Q: Which surface of the target does this nanobody cover? The target is a lactococcin 972 family bacteriocin from Streptomyces, possibly one domain of it.

Target: MKRTAALVTATAVLTLGTGLTTPAFASTAAITTVRYGSTEAQLDNNPGNGAASWIWVWNPVKPAAVDYEDYNGNVHRLYVDAGHAATTQPPVDIWRIRACQYETNGIGYYFCGNWS

Starting nanobody: QVQLVESGGGLVQAGGSLRLACIASGRTFSNYNMAWFRQAPGKEREFVAAILWTEGTAYYGESVKGRFTISRDNAKNTVYLQMNRLKPEDTAVYFCAAQRRSSRRTIGIDDMDFWGQGTQVTVSS

Folding the sequences together gives this model.
Amino acid sequence: MKRTAALVTATAVLTLGTGLTTPAFASTAAITTVRYGSTEAQLDNNPGNGAASWIWVWNPVKPAAVDYEDYNGNVHRLYVDAGHAATTQPPVDIWRIRACQYETNGIGYYFCGNWS
Amino acid sequence: QVQLVESGGGLVQAGGSLRLACIASGRTFSNYNMAWFRQAPGKEREFVAAILWTEGTAYYGESVKGRFTISRDNAKNTVYLQMNRLKPEDTAVYFCAAQRRSSRRTIGIDDMDFWGQGTQVTVSS
Repeated sequence: MKRTAALVTATAVLTLGTGLTTPAFASTAAITTVRYGSTEAQLDNNPGNGAASWIWVWNPVKPAAVDYEDYNGNVHRLYVDAGHAATTQPPVDIWRIRACQYETNGIGYYFCGNWS
Repeated sequence: QVQLVESGGGLVQAGGSLRLACIASGRTFSNYNMAWFRQAPGKEREFVAAILWTEGTAYYGESVKGRFTISRDNAKNTVYLQMNRLKPEDTAVYFCAAQRRSSRRTIGIDDMDFWGQGTQVTVSS
């Protein structure tokens, strides 16, 4: 599979009676998706499996990475080989990610898009 | 004080060519990776080209590959961007940037240590 992340299904919480809670759509898990070159990456701070956050990265043709930054300013990287996907579950919430693609022309470098 | 100053921007017809220069002062940049980024109105700044300090290895964004050439002249502390077969989509402010060699081997907007003020390139149809 090109992605290991399933579509996040919104969980509705309905309140019977006169009070209405926020619709499930307001509590829908917000998945951040970023792309750069052929790289696609995702962040979910509410993955529903008990983890604090979940990171995913994939590139069909080149080695790639996703950079992810926690709320303390630490930047981390998850690497993936060409044609594969990779995931990690950081023990903290992540406030932004960026997709990176590996390019080699002699010395290899990662080229990254903007943070999102 | 360290400065990067871009020049060579202007108005050009589609299909035309321009050569941008980035002159560095206040320090020698021969051991820095140098890059060009651009920002079109209403869009985020994006990578255009980079030239590594070792052997002049060059990298290009997909949209400019084959049309643009980055080069450097360390004796003049200058980096060039030769822009051929220009398209209206190339209209943007072009920024020169410099990065000290990094152990992470990464080029992106937040990975550059110095920026120029930019030069406008406008490509008319």

A: It covers strands and loops running from target Glu103 to Trp115, rich in aromatic residues, plus a nearby arginine patch. Every structure and binding outcome here is computed, with none measured. Numbering is sequential along each chain.

Q: Binder Asn33, in CDR1, hydrogen-bonds to target Tyr109. Does aspartate in its place make the binder stickier?

A: No, it is predicted to be less sticky. Aspartate keeps the bond and packs against the ring, but binder Tyr59 loses its bond to target Ile107's backbone. A charge may be costly to bury here.

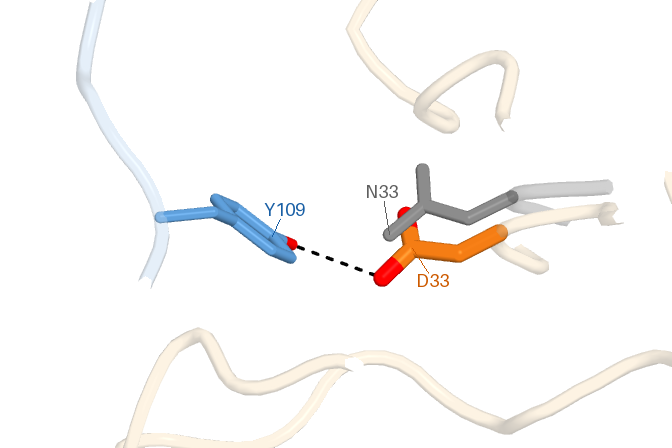
Aspartate (orange) in place of binder Asn33 (gray), beside target Tyr109 (blue). Each close-up shows one of several predicted models, with close polar atoms joined by dashes; the text follows the consensus of the predictions, so the two can differ.

Q: Binder Asp110, in CDR3, salt-bridges to target Arg96 and both touches and hydrogen-bonds to target Trp115. Tell me if leucine in its place compromises binding.

A: Yes, predicted binding is compromised. Leucine retains only the packing against Trp115, suggesting that the polar contacts matter.

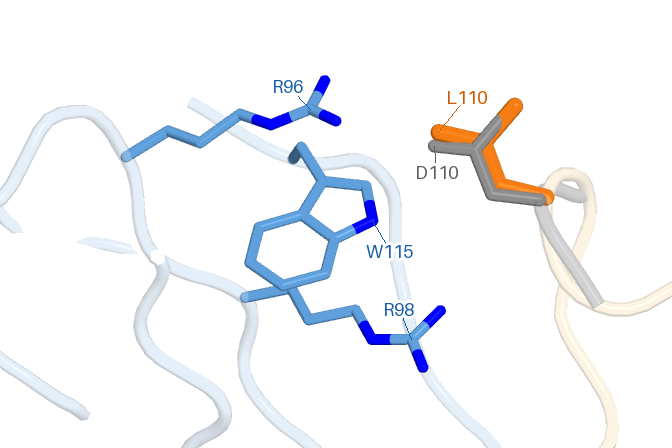
Leucine in place of binder Asp110, with target Arg96, Arg98 and Trp115.

Q: Binder Arg105 lies against target Ile107 and Tyr109 and pairs backbones with target Tyr110; binder Thr106 hydrogen-bonds to target Arg77. Is isoleucine in place of Arg105, with glutamine in place of Thr106, an improvement?

A: No, it is a large predicted step backward. No reliable binding arrangement emerges, so contacts cannot show which substitution is responsible.

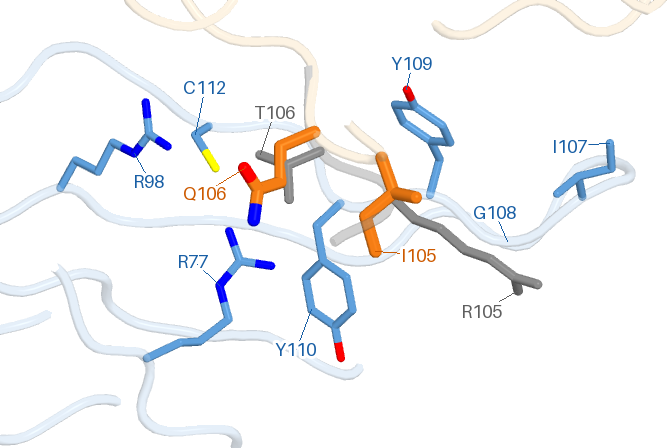
Isoleucine and glutamine in place of binder Arg105 and Thr106, near target Arg77, Tyr109 and Tyr110.

Q: Binder Tyr59, in CDR2, rests on target Glu103, Thr104, Asn105 and Phe111, and hydrogen-bonds to the target backbone at Asn105 and Ile107. Gain, loss or no change from isoleucine in its place?

A: A predicted loss. Both bonds and the Thr104 contact disappear, as does binder Ala58's backbone bond to Asn105. Despite new packing elsewhere, tyrosine's reach and hydroxyl are probably missed.

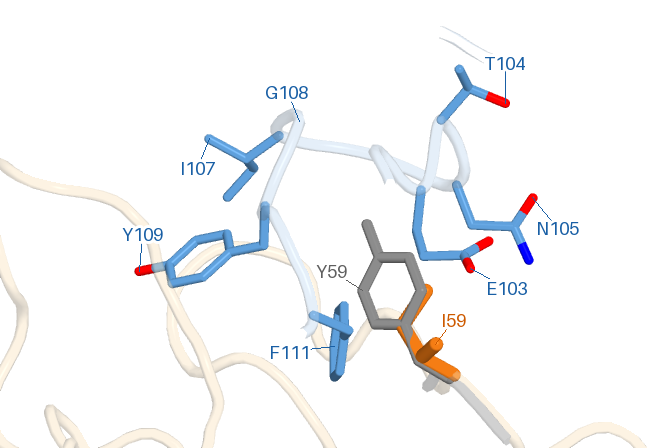
Isoleucine in place of binder Tyr59, with target Glu103, Thr104, Asn105 and Phe111.

Q: Binder Asn31 has no steady target contact, and binder Ile109 grazes target Asn114. What are threonine in place of Asn31 and valine in place of Ile109 likely to do to binding?

A: Enhance it, by prediction, making this candidate the incumbent, the design later substitutions build on. Neither residue gains a contact, and binder Tyr59 loses its bond to target Asn105, so the contacts leave the gain unexplained.

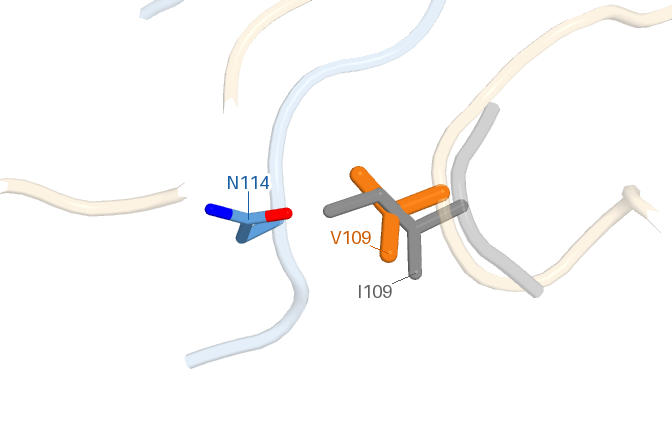
Valine in place of binder Ile109, beside target Asn114.

Q: Binder Val109 also only brushes target Asn114. Is isoleucine in its place, keeping Thr31, worth synthesizing for tighter binding?

A: No, it is expected to bind worse. Isoleucine makes the same marginal contact, so the reason is unclear, but this reversal isolates a benefit from valine.

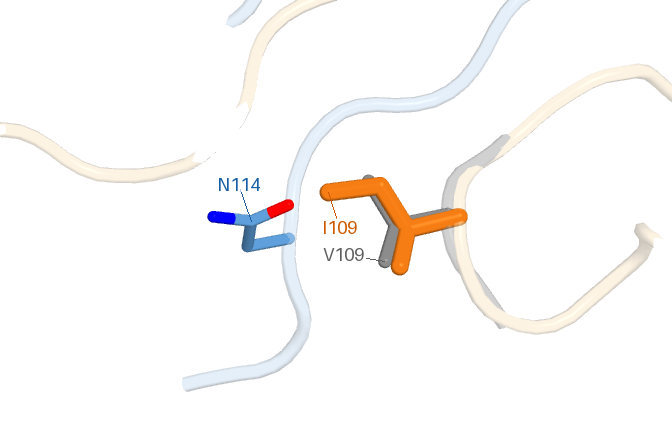
Isoleucine in place of binder Val109, beside target Asn114.

Q: Binder Arg105 now touches target Tyr109 and pairs backbones with target Tyr110. Does isoleucine in its place, alone, make the binder stickier?

A: No, far less sticky in the prediction. The backbone bond survives, but the Tyr109 packing goes, along with binder Arg104's salt bridge to target Asp67. Arginine may help position this stretch of CDR3.

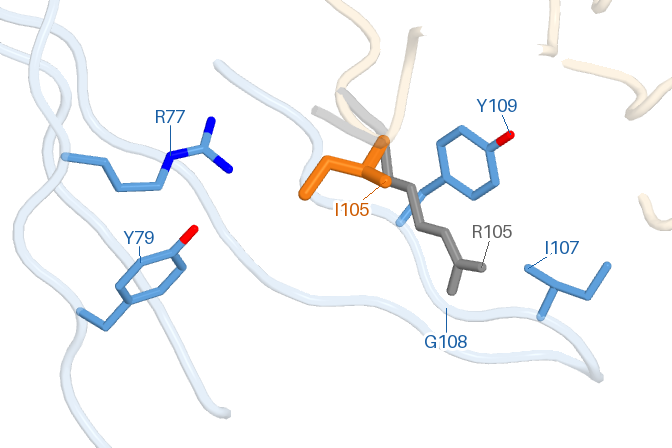
Isoleucine in place of binder Arg105, near target Arg77, Ile107 and Tyr109.

Q: Binder Asp111 salt-bridges to target Arg98. Tell me if glutamate in its place compromises binding.

A: Yes, modelled binding suffers. The bridge persists, but binder Asp110 stops packing against target Trp115, and binder Tyr59 against target Thr104. The longer side chain may shift the fit.

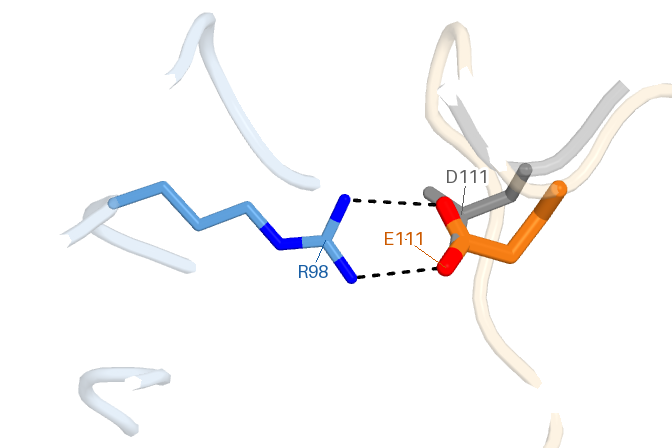
Glutamate in place of binder Asp111, with target Arg98.

Q: Binder Gln99, in CDR3, skims target Tyr109. Is arginine in its place an improvement over the incumbent?

A: No, it is a predicted step backward. Arginine finds no lasting target partner, so it may add bulk and charge for no return.

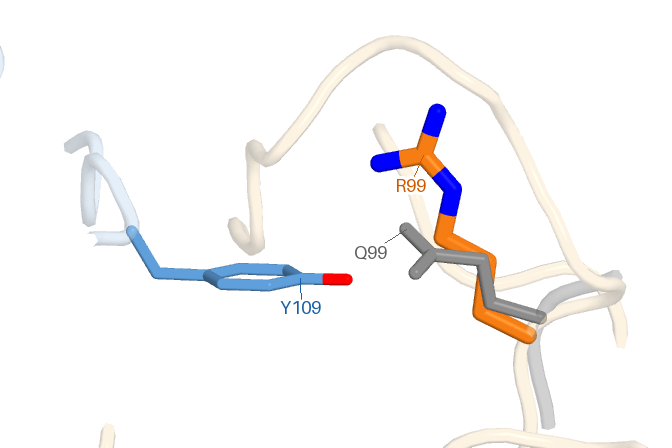
Arginine in place of binder Gln99, near target Tyr109.

Q: Gain, loss or no change from proline in place of binder Val109, which scarcely reaches target Asn114?

A: A predicted gain, and this becomes the incumbent. Proline settles against target Gly113, although binder Arg104 loses its bridge to target Asp67. The ring may fit closely against glycine while steadying CDR3.

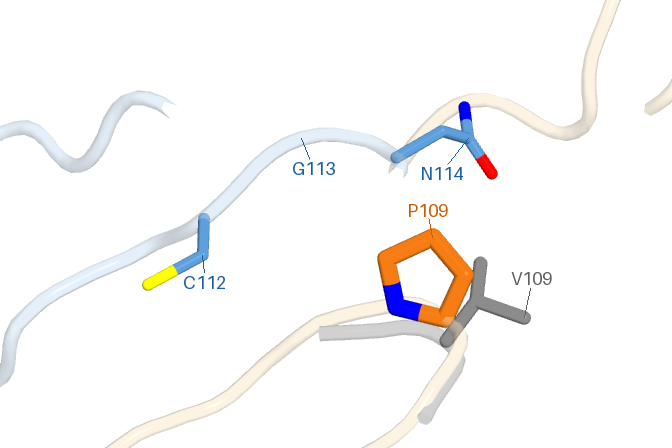
Proline in place of binder Val109, with target Cys112, Gly113 and Asn114.

Q: Binder Arg105 still meets target Tyr109 and Tyr110, and binder Asp111 pairs with target Arg98. What is tyrosine in place of each likely to do to binding?

A: Diminish it greatly, by prediction. Yet binder Tyr105 keeps arginine's contacts, while binder Tyr111 hydrogen-bonds to target Asp67, Arg77 and Arg98. Neutral contacts may not make up for the lost charges, though neither substitution can be singled out.

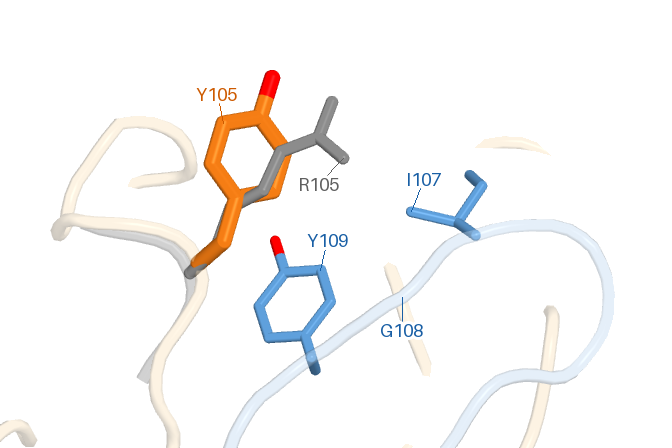
Tyrosine in place of binder Arg105, with target Ile107, Gly108 and Tyr109.

Q: Binder Tyr59 still spans target Glu103 to Asn105 and Phe111, bonding to target Ile107's backbone. Is arginine in its place worth synthesizing?

A: No, it is expected to bind far worse. Arginine gains a salt bridge to Glu103 but gives up Thr104, Asn105 and Ile107, and binder Ala58 loses its bond to Asn105. Charge pairing seems a poor trade for the ring's fit.

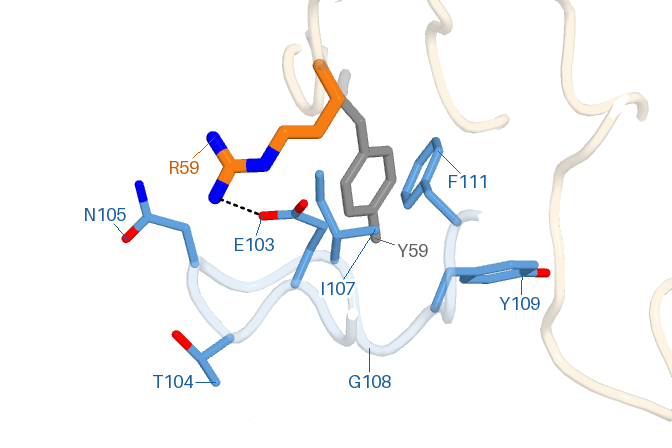
Arginine in place of binder Tyr59, with target Glu103, Asn105, Ile107 and Phe111.

Q: Binder Arg105 contacts target Tyr109 and Tyr110, and binder Pro109 sits against target Gly113. Does tyrosine in place of Arg105, with lysine in place of Pro109, make the binder stickier?

A: No, it is computed to be much less sticky. Tyrosine keeps those contacts and adds target Ile107, while lysine touches target Asn114 instead of Gly113. Losing arginine, proline or both could be responsible.

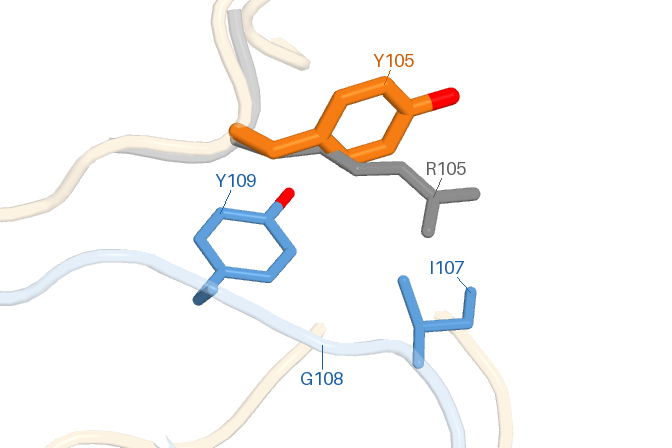
Tyrosine in place of binder Arg105, beside target Ile107, Gly108 and Tyr109.

Q: Tell me if alanine in place of binder Pro109, the partner of target Gly113, compromises binding.

A: Yes, predicted binding weakens. Alanine merely grazes target Asn114, and binder Leu52 and Tyr59 lose some packing. Proline's advantage therefore seems to come from shape or rigidity more than small size.

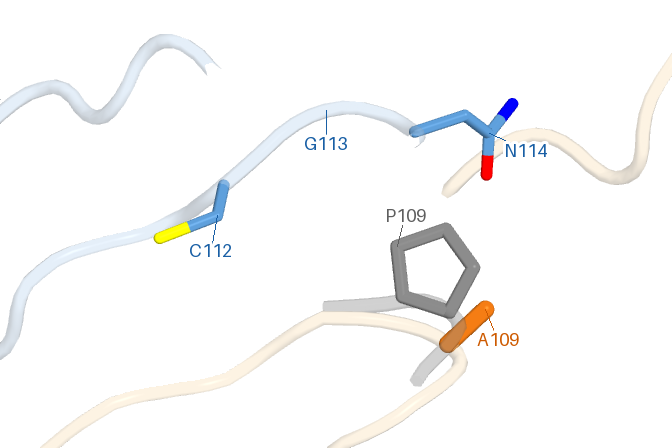
Alanine in place of binder Pro109, with target Cys112, Gly113 and Asn114.

Q: The binder's own Ile107 nestles against target Tyr109 and Phe111 and pairs backbones with target Tyr110 and Cys112. Is tryptophan in its place an improvement?

A: No, it is a major predicted setback. The candidate cannot be placed on the target with confidence. The bulky ring may prevent the backbones from pairing.

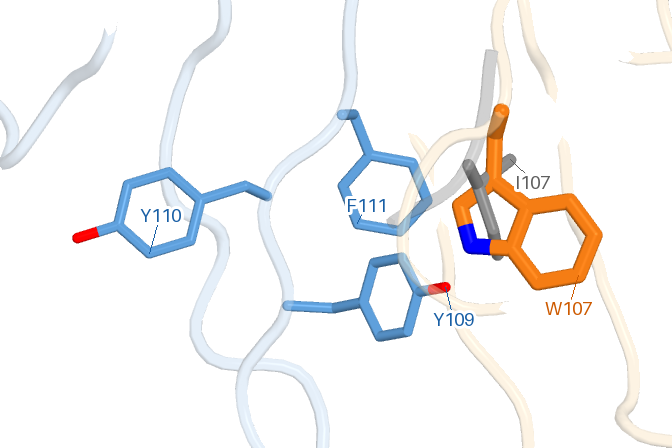
Tryptophan in place of binder Ile107, near target Tyr109, Tyr110 and Phe111.

Q: Binder Thr54, in CDR2, just brushes target Ile107. Gain, loss or no change from glutamine in its place?

A: Essentially no predicted change, so the incumbent stays. Glutamine makes no stable contact, suggesting a peripheral position.

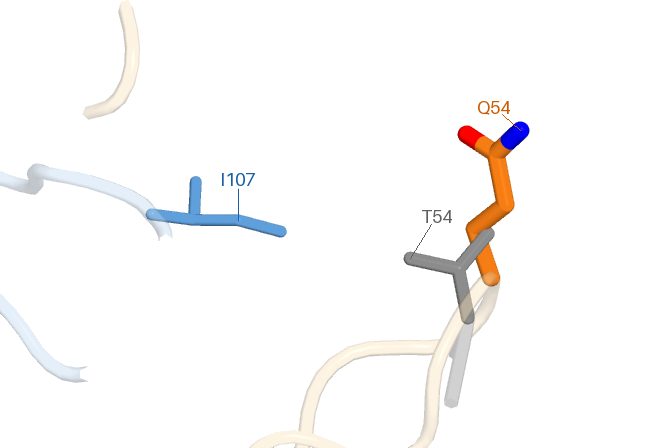
Glutamine in place of binder Thr54, near target Ile107.

Q: Binder Thr57, also in CDR2, leans on target Asn105. What is proline in its place likely to do to binding?

A: Enhance it, by prediction, and the substitution is kept. Proline touches both Asn105 and target Ile107. Binder Arg105 also reaches that isoleucine, though binder Asp110 loses its hydrogen bond to target Trp115. The ring probably adds nonpolar packing and stiffens CDR2.

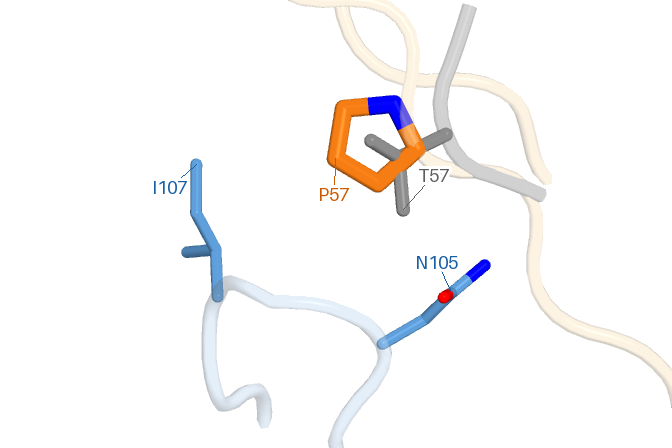
Proline in place of binder Thr57, with target Asn105 and Ile107.

Q: Which candidate is best overall?

A: The one with threonine in place of Asn31 and prolines in place of Thr57 and Ile109. Its interface is confidently modelled, and its predicted binding is far better than the starting nanobody's.

Final nanobody: QVQLVESGGGLVQAGGSLRLACIASGRTFSTYNMAWFRQAPGKEREFVAAILWTEGPAYYGESVKGRFTISRDNAKNTVYLQMNRLKPEDTAVYFCAAQRRSSRRTIGPDDMDFWGQGTQVTVSS

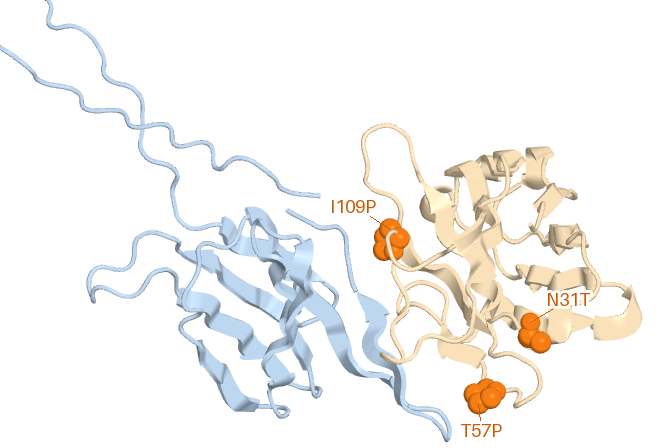
The final complex, with the target pale blue, the binder pale orange and side chains that differ from the start as orange spheres.

Q: What does this target want from a binder?

A: The predictions favor a CDR3 that pairs backbones with the target's aromatic strand, using arginine at binder position 105 and compact, nonpolar isoleucine at 107. They favor aspartates at binder positions 110 and 111, near the target's arginines, and tyrosine at 59 for broad packing and hydrogen bonding. Prolines at binder positions 57 and 109 suit the target loops on either side.

They disfavor extra bulk at binder position 107, a longer acid at 111, leucine at 110, aspartate at 33 and arginine at 59 or 99. Every candidate replacing Arg105 fares far worse in prediction, even where its contacts survive.